# Reshaping a minibinder for an ArsR family regulator

The surface this binder covers is mostly helical, with exposed proline, methionine and leucine side chains lying among polar and acidic ones. It belongs to an ArsR family transcriptional regulator from Actinomycetes. Every structure and binding effect described here is computed, not measured.

Target sequence: MIEYEGQRSGETPEVHAPAAALFHGLADPTRLMILEHLRSGEHKVKELTDHLGLAQSTVSAHLSCLRDCGLVVSRPAGRASMYSLANAQLLFALLDDANHYIGLSSSHELDTHDFAEIHGNESTLGATL

Starting binder, 63 residues: SDEFERYLRSPDPEERFFGATRWLLRRYEAGERGEPDGLSQAEAIRLFFAFVRERRRALREAQ

Backbone model:
């Protein structure tokens, strides 16, 4: 019966739900790729499918998830919907910090630098997988 | 790997990044299907960030 009263009127129970939704939305490599591709600006679904090599229904489902998480917005542009980042500055600041954190702890994981150099000498598939 | 090699030959860091991400997503999908050469979600996310770091380095060097 007793609910937590610690919530201020200006901070709804959503404070924790938005955080969980945010990290859930970010915890997918396809969604991360979509977000990174949107850094350059608005895109149609077809442009994203061309870049990612994925089915349009797959990209559309991920975009719907990202919109529900508050990470992207859409607007009509003629016959197409244009998708863009809801707040690019905040998103990429967060991802930059995550990237830095990952870089500090990634000495035991594959690295794109190693991957690129290994590709010139050897396949990364043999090194890790 | 042939497709990844093609993208790595591009002089454009953006094209190299897009090729890397296509390769990554294919390996991630393979992992979702249980294929032995597939990537786990954790591996795929870490590789994504590694590719982002390399892309940023390449863009700075092109300036």
């Amino acid at each position: 019966m007793i609910e937590y009263e610690g919530q201020r009127s200006g901070e709804t129970p959503e404070v924790h739900a938005p955080a969980a939704a945010l990290f859930h939305g970010l915890a997918d490599p396809t969604r991360l790729m979509i977000l990174e591709h949107l850094r350059s600006g608005e895109h149609k679904v077809k442009e994203l499918t061309d870049h990612l090599g994925l089915a349009q229904s797959t990209v559309s489902a991920h975009l719907s998830c990202l919109r529900d998480c508050g990470l992207v917005v859409s607007r009509p542009a003629g016959r197409a919907s244009m998708y863009s980042l809801a707040n690019a500055q905040l998103l990429f600041a967060l991802l930059d910090d995550a990237n830095h954190y990952i870089g500090l702890s990634s000495s035991h994981e594959l690295d794109t630098h190693d991957f690129a150099e290994i590709h010139g000498n050897e396949s990364t598939l043999g090194a890790t997988l | 790997s042939d497709e990844f090699e093609r993208y790595l030959r591009s002089p454009d860091p953006e094209e190299r990044f897009f090729g890397a991400t296509r390769w990554l997503l294919r390996r991630y999908e393979a992992g979702e299907r249980g294929e032995p050469d597939g990537l786990s979600q954790a591996e795929a996310i870490r590789l994504f960030f590694a590719f982002v770091r390399e892309r940023r380095r390449a863009l700075r060097e092109a300036q």

The binder rests mainly on its second and third helices. Each candidate alters the best design so far and is compared with it. Residues belong to the binder unless identified as the target's.

## L8T and R56K

Do L8T and R56K together help, hurt or make no difference?

Prediction: They help.

In helix 1, Leu8 leans on target His119, while Thr8 has no lasting contact. In helix 3, Lys56 preserves arginine's salt bridge to target Asp96. The binder shifts, and Arg22 gains a hydrogen bond to the backbone of target His51. That may explain the benefit, though neither change is tested alone. Both carry forward.

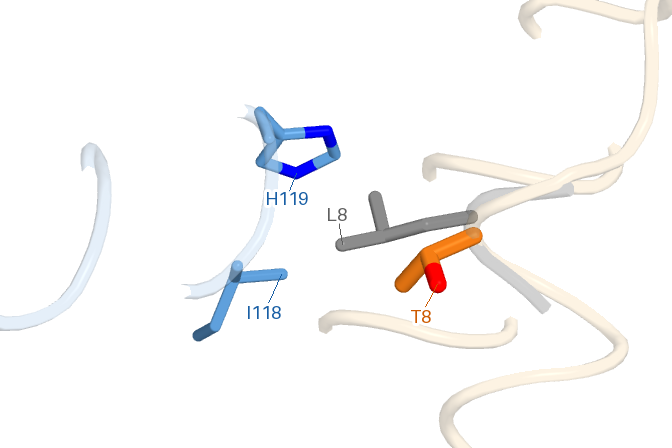
L8T near target Ile118 and His119, with the old side chain gray, the new one orange and target residues blue. Each close-up shows one of several predicted models, with close polar atoms joined by dashes; only those that persist from model to model count as bonds in the text.

## A20G and I45W

Is the A20G, I45W candidate better than, worse than or the same as the best design so far?

Prediction: Far worse.

Ile45, in helix 3, nestles against target Ala27, Asp28, Pro29 and Leu32; Ala20 has no regular target partner. The candidate cannot be placed reliably on the target. Tryptophan may be too bulky, and glycine may loosen helix 2. Both are dropped.

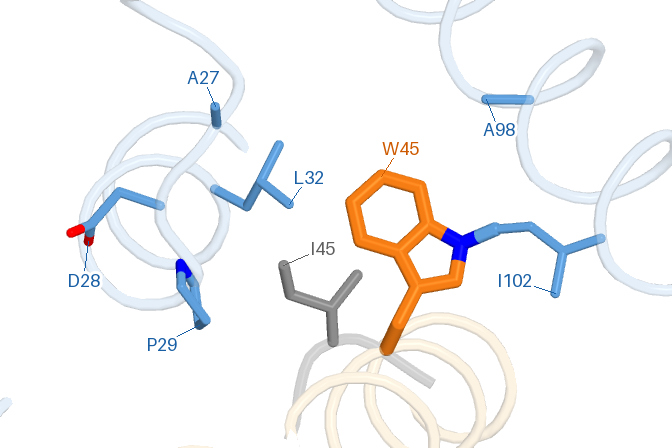
I45W with target Ala27, Asp28, Pro29 and Leu32.

## E29Y

How does E29Y change binding?

Prediction: It boosts modelled binding.

Glu29, in helix 2, only grazes target Leu54. Tyrosine rests against that leucine and hydrogen bonds to target Thr30. A ring tipped with a hydroxyl seems well suited to this partly greasy, partly polar patch, even though Arg22 loses contact with target Leu52. Tyr29 is kept.

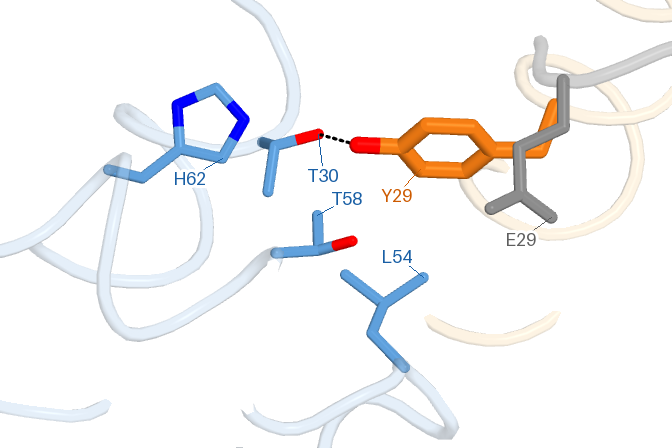
E29Y with target Thr30, Leu54, Thr58 and His62.

## R9S and G31A

How do R9S and G31A rate: helpful, harmful or neutral?

Prediction: Roughly neutral.

Loop residue Arg9 brushes target His119, whereas Ser9 has no stable contact. Position 31, in helix 2, has none before or after. As the binder moves, Arg22 trades its hydrogen bonds to the target backbone for contact with target Leu52, and Phe51 leaves target Phe115. These rearrangements appear to matter little overall, and the pair is set aside.

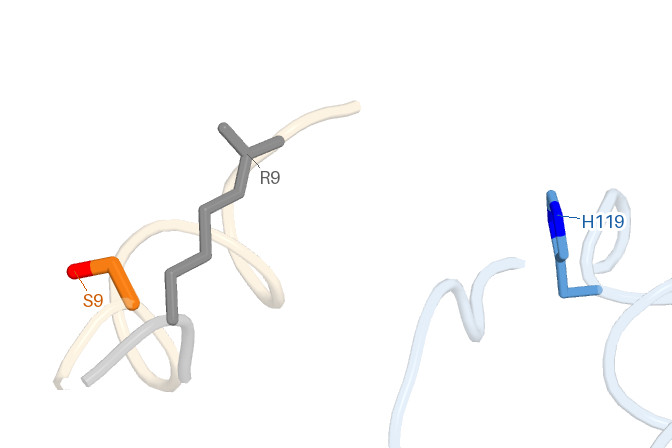
R9S with target His119.

## R22Y

Does R22Y make a better, worse or equivalent binder?

Prediction: A far worse one.

From helix 2, Arg22 hydrogen bonds to the backbone of target Asp50 and His51. With tyrosine, no dependable bound arrangement emerges. A rigid ring probably cannot replace arginine's flexible reach and hydrogen bond donors. Arg22 stays.

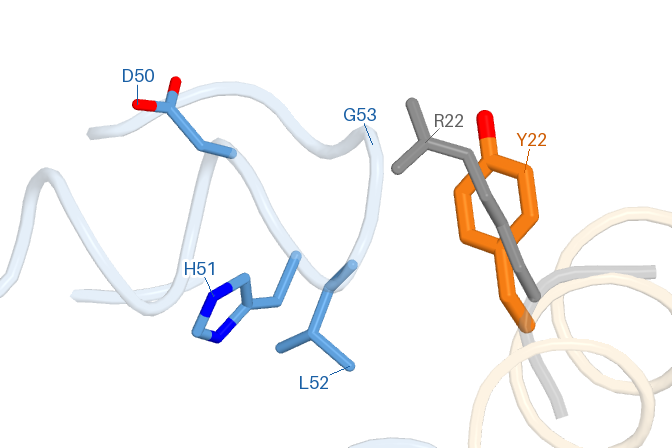
R22Y, overlaid on the earlier design's pose, with target Asp50, His51, Leu52 and Gly53.

## Y28F and I45R

What do Y28F and I45R do to binding?

Prediction: They sharply erode computed binding.

Tyr28 in helix 2 and Ile45 both lie against target Pro29, and the candidate's position becomes uncertain. Burying arginine's charge beside target Pro29 and Leu32 is a plausible cause, but the missing tyrosine hydroxyl could also matter. Neither change is kept.

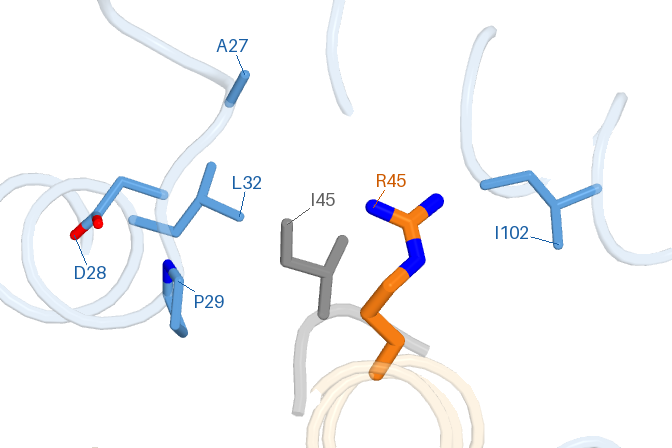
I45R, overlaid on the earlier design's pose, with target Ala27, Asp28, Pro29 and Leu32.

## Y29E and E54D

Do Y29E and E54D help, hurt or leave things level?

Prediction: They hurt.

Glu29 still touches target Leu54 but lacks tyrosine's hydrogen bond to target Thr30. In helix 3, Glu54 has no steady partner, while Asp54 sits near the negative charge of target Asp111. The binder shifts, and Leu24 leaves target Met33. Lost contacts and repulsion may both contribute, and the pair is discarded.

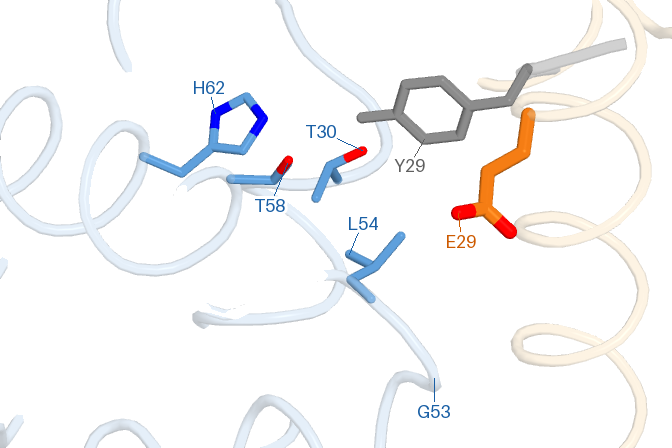
Y29E with target Thr30, Gly53, Leu54, Thr58 and His62.

## F49I and R53E

With F49I and R53E, is the design better, worse or the same?

Prediction: Far worse.

Phe49, in helix 3, covers target Leu95, Asn99 and Ile102, and its backbone hydrogen bonds to that asparagine. Isoleucine loses the bond and the leucine contact. Arg53 also bonds to target Asn99, whereas Glu53 ends up near target Asp96 in a shifted complex, where repulsion is likely. Either change could be costly, and neither survives.

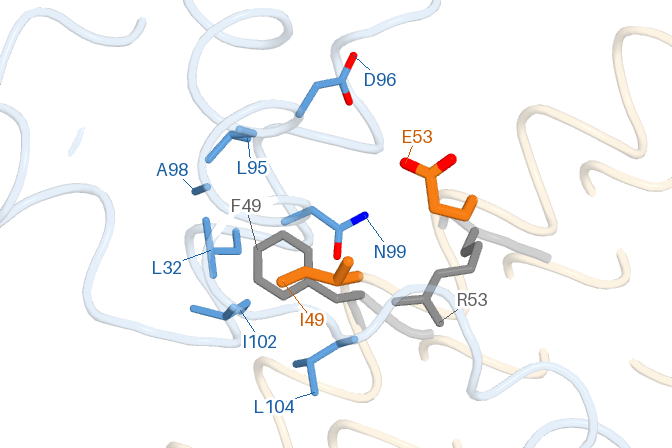
F49I and R53E with target Leu95, Asp96, Asn99 and Ile102.

## R9S and A50L

How does binding respond to R9S and A50L?

Prediction: It is expected to strengthen.

Ser9 again gives up a faint contact with target His119. In helix 3, Ala50 has no consistent contact, while the longer Leu50 just reaches target Asp111 and Phe115. The binder resettles, bringing Leu47 against target Ile118. The earlier neutral candidate containing R9S hints that leucine matters more, but A50L is never tried alone. Both changes carry forward.

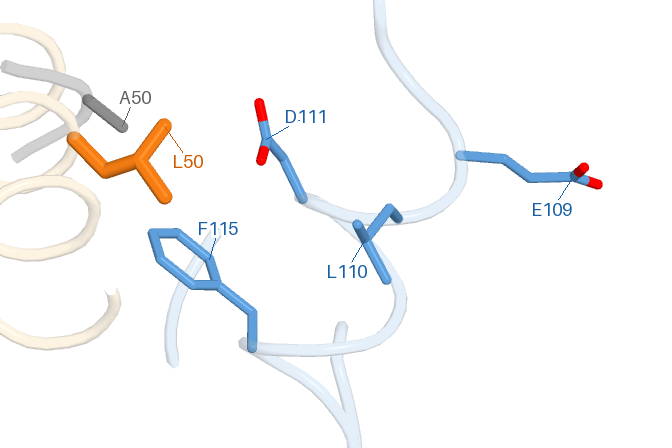
A50L with target Glu109, Leu110, Asp111 and Phe115.

## S1L

Is S1L helpful, harmful or neutral?

Prediction: Harmful.

Ser1, at the tip of the chain, skims target His119, and leucine finds no lasting partner. So small a difference in contacts does not explain the result. Ser1 remains.

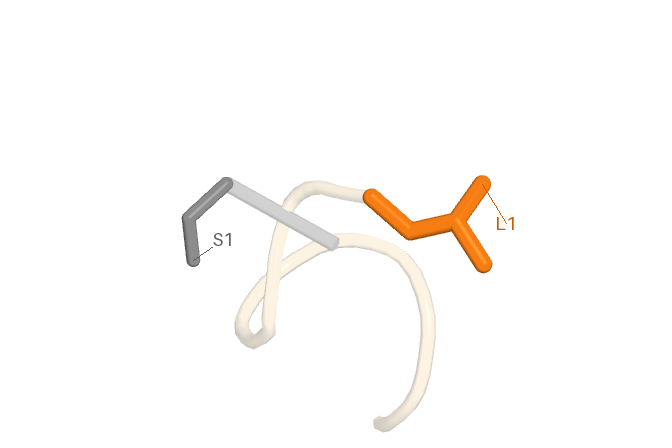
S1L, with the old binder overlaid on the new pose and no target residue close enough to draw.

## I45L and F49K

Does the I45L, F49K candidate come out better, worse or the same?

Prediction: Far worse.

Ile45 fits beside target Pro29 and Leu32, and Phe49 against target Leu95, Asn99 and Ile102. With both replaced, the binder has no convincing placement. Leucine branches differently from isoleucine, and lysine brings charge to a largely nonpolar patch, so either could spoil the fit. Both are rejected.

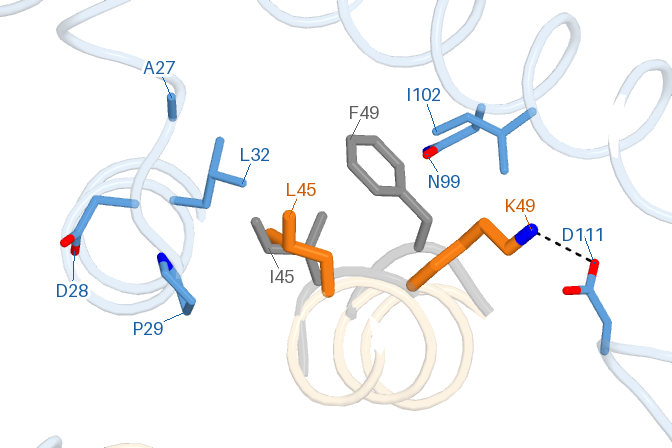
F49K and I45L with target Pro29, Leu32, Asn99 and Ile102.

## F49L

What effect does F49L have on binding?

Prediction: It greatly weakens modelled binding.

Leu49 keeps the backbone hydrogen bond to target Asn99 but loses the ring's packing against target Leu95, Asn99 and Ile102. Neighboring Ile45 also loses target Asp28. This change isolates position 49 and suggests that being hydrophobic is not enough: the patch seems to need phenylalanine's size and flat face. That fits the isoleucine and lysine candidates too. Phe49 stays.

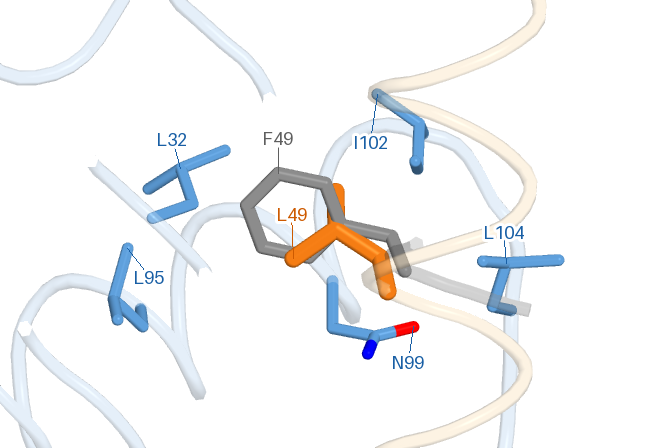
F49L with target Leu32, Leu95, Asn99 and Ile102.

## Q41L and E54R

Do Q41L and E54R help, hurt or do neither?

Prediction: They hurt.

Gln41, in helix 3, hydrogen bonds to the backbone of target Ala27 and touches target Pro29. Leucine keeps the proline contact, but its side chain cannot make the bond. Position 54, now against target Leu129, switches to target Leu125 as arginine. Arg57 gains a salt bridge to target Asp111, while Phe4 leaves target His119. The losses apparently outweigh the gain, and the pair is dropped.

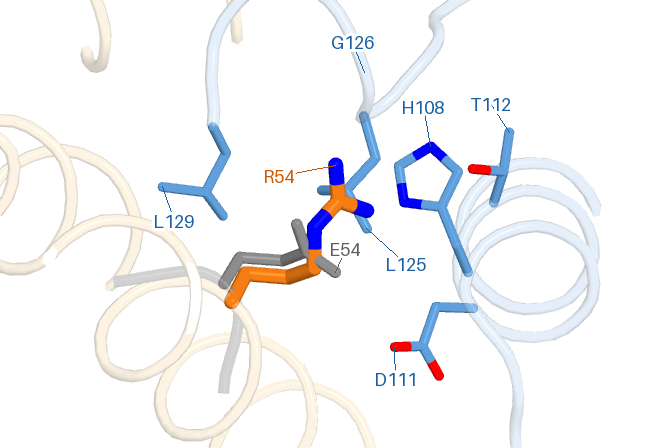
E54R with target Asp111, Leu125 and Leu129.

## Y29E and Q41A

Is a binder with Y29E and Q41A better, worse or no different?

Prediction: Far worse.

Glu29 still meets target Leu54, and Ala41 still meets target Pro29, but the hydrogen bonds to target Thr30 and Ala27 disappear. The binder also shifts, separating Arg46 from target Asp114 and Leu47 from target Ile118. The polar tips of Tyr29 and Gln41 may help hold the helices in register. Both residues stay.

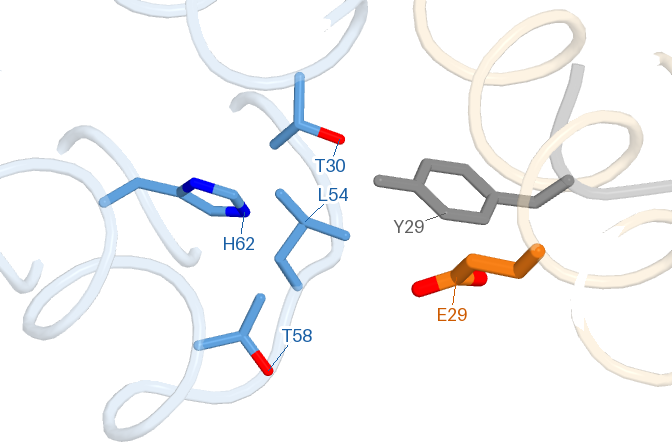
Y29E with target Thr30, Leu54, Thr58 and His62.

## R16S

How does R16S alter binding?

Prediction: It erodes computed binding.

Arg16, in helix 2, hydrogen bonds to the backbone of target Thr128 and lies along target Leu129. Serine, presumably too short, does neither. The repositioned binder gains contacts with target His37 and His51 but loses others, including the salt bridge from Arg46 to target Asp114. Arg16 is retained.

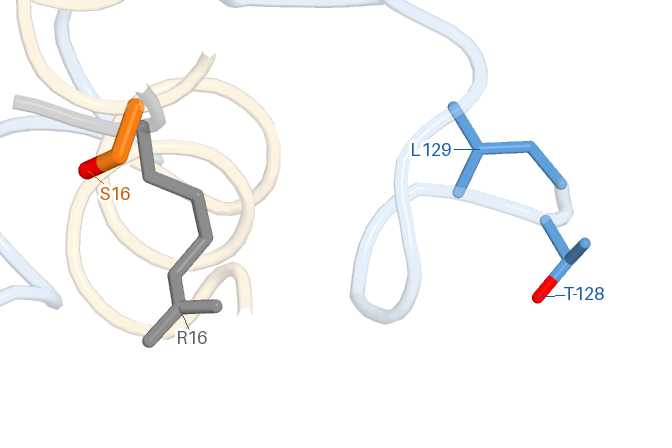
R16S with target Thr128 and Leu129.

## E5T

How does E5T rate: a help, a hindrance or neutral?

Prediction: About neutral.

Glu5, in helix 1, rests on target Thr124. Threonine lets go, while Trp23 gains contact with target Phe115. The lost contact may be unimportant, or the new one may offset it. The change is not adopted.

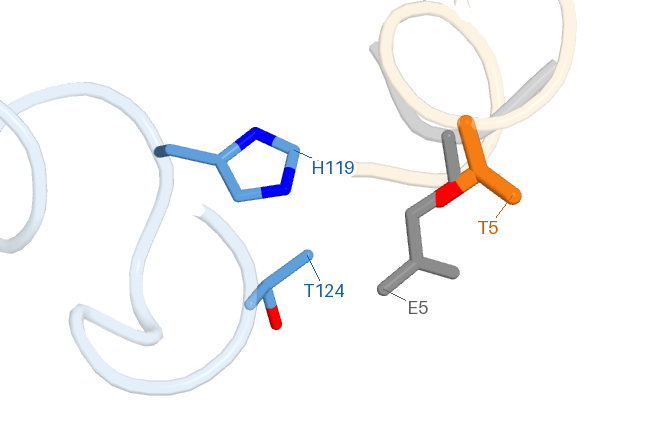
E5T with target His119 and Thr124.

## F4V and Y28I

Do F4V and Y28I leave the design better, worse or the same?

Prediction: Far worse.

Phe4, in helix 1, spans target His119 and Leu129, and the smaller valine holds neither. Ile28 keeps tyrosine's contact with target Pro29, but the binder moves and Tyr29 loses target Thr30 and Leu54. Either ring could be helping to position the binder. Both changes are discarded.

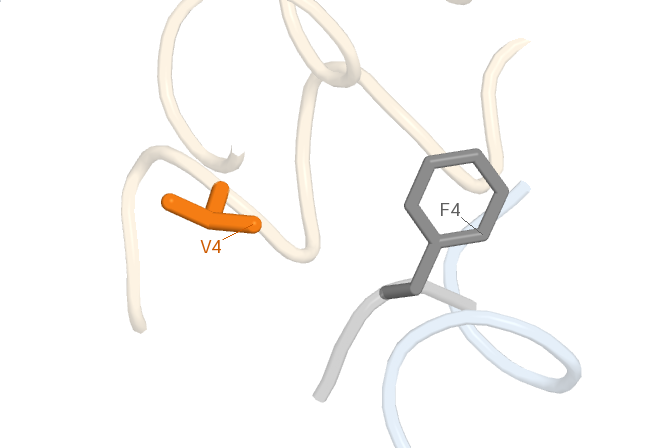
F4V, with the old binder overlaid on the new pose and no target residue near enough to show.

## F48Q and A58L

What happens to binding with F48Q and A58L?

Prediction: It is expected to fall steeply.

Phe48, in helix 3, lies across target Leu32, Met33 and Glu36; glutamine retains only the leucine. Further along, Leu58 firms up alanine's glancing contact with target Leu129. Lys56 also comes near the like charge of target Arg39. Losing a central ring is the likeliest cost, though the changes are not separated. Neither is kept.

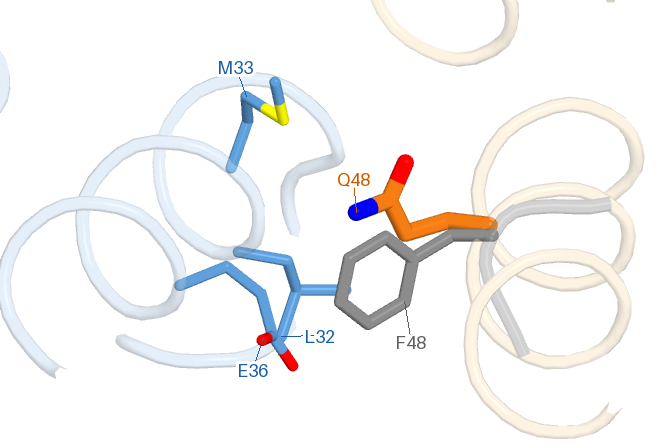
F48Q with target Leu32, Met33 and Glu36.

## The resulting design

The best design overall comes from the R9S, A50L candidate and carries L8T, R9S, E29Y, A50L and R56K. It is predicted to bind far better than the start, and its interface is modelled with confidence.

Final sequence: SDEFERYTSSPDPEERFFGATRWLLRRYYAGERGEPDGLSQAEAIRLFFLFVRERKRALREAQ

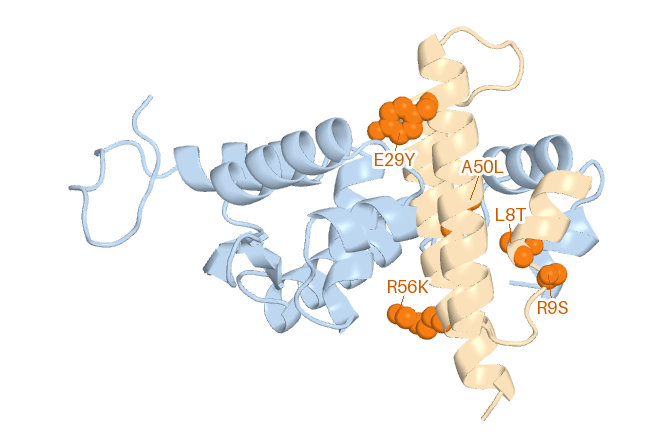
The whole final complex, with the target pale blue, the binder pale orange and side chains that differ from the start as orange spheres.

## What this target wants from a binder

The predictions favor a closely fitted hydrophobic center on helix 3. The clearest case is phenylalanine at 49, against target Leu95, Asn99 and Ile102. Paired changes also support isoleucine at 45, beside target Pro29, and phenylalanine at 48, across target Leu32 and Met33.

Around that center, they favor side chains long enough to reach hydrogen bond partners: Tyr29 for target Thr30, and Arg16 and Arg22 for the backbone of target Thr128 and His51, respectively. Gln41, which bonds to the backbone of target Ala27, and the rings at 4 and 28 look worth keeping, though that evidence comes from pairs.

Positions 5, 8, 9 and 31 appear more forgiving, and 50 accommodates leucine. The predictions argue against shrinking the central rings, adding bulk or charge at 45, removing the surrounding hydrogen bonds, or placing acidic side chains near target Asp96 and Asp111.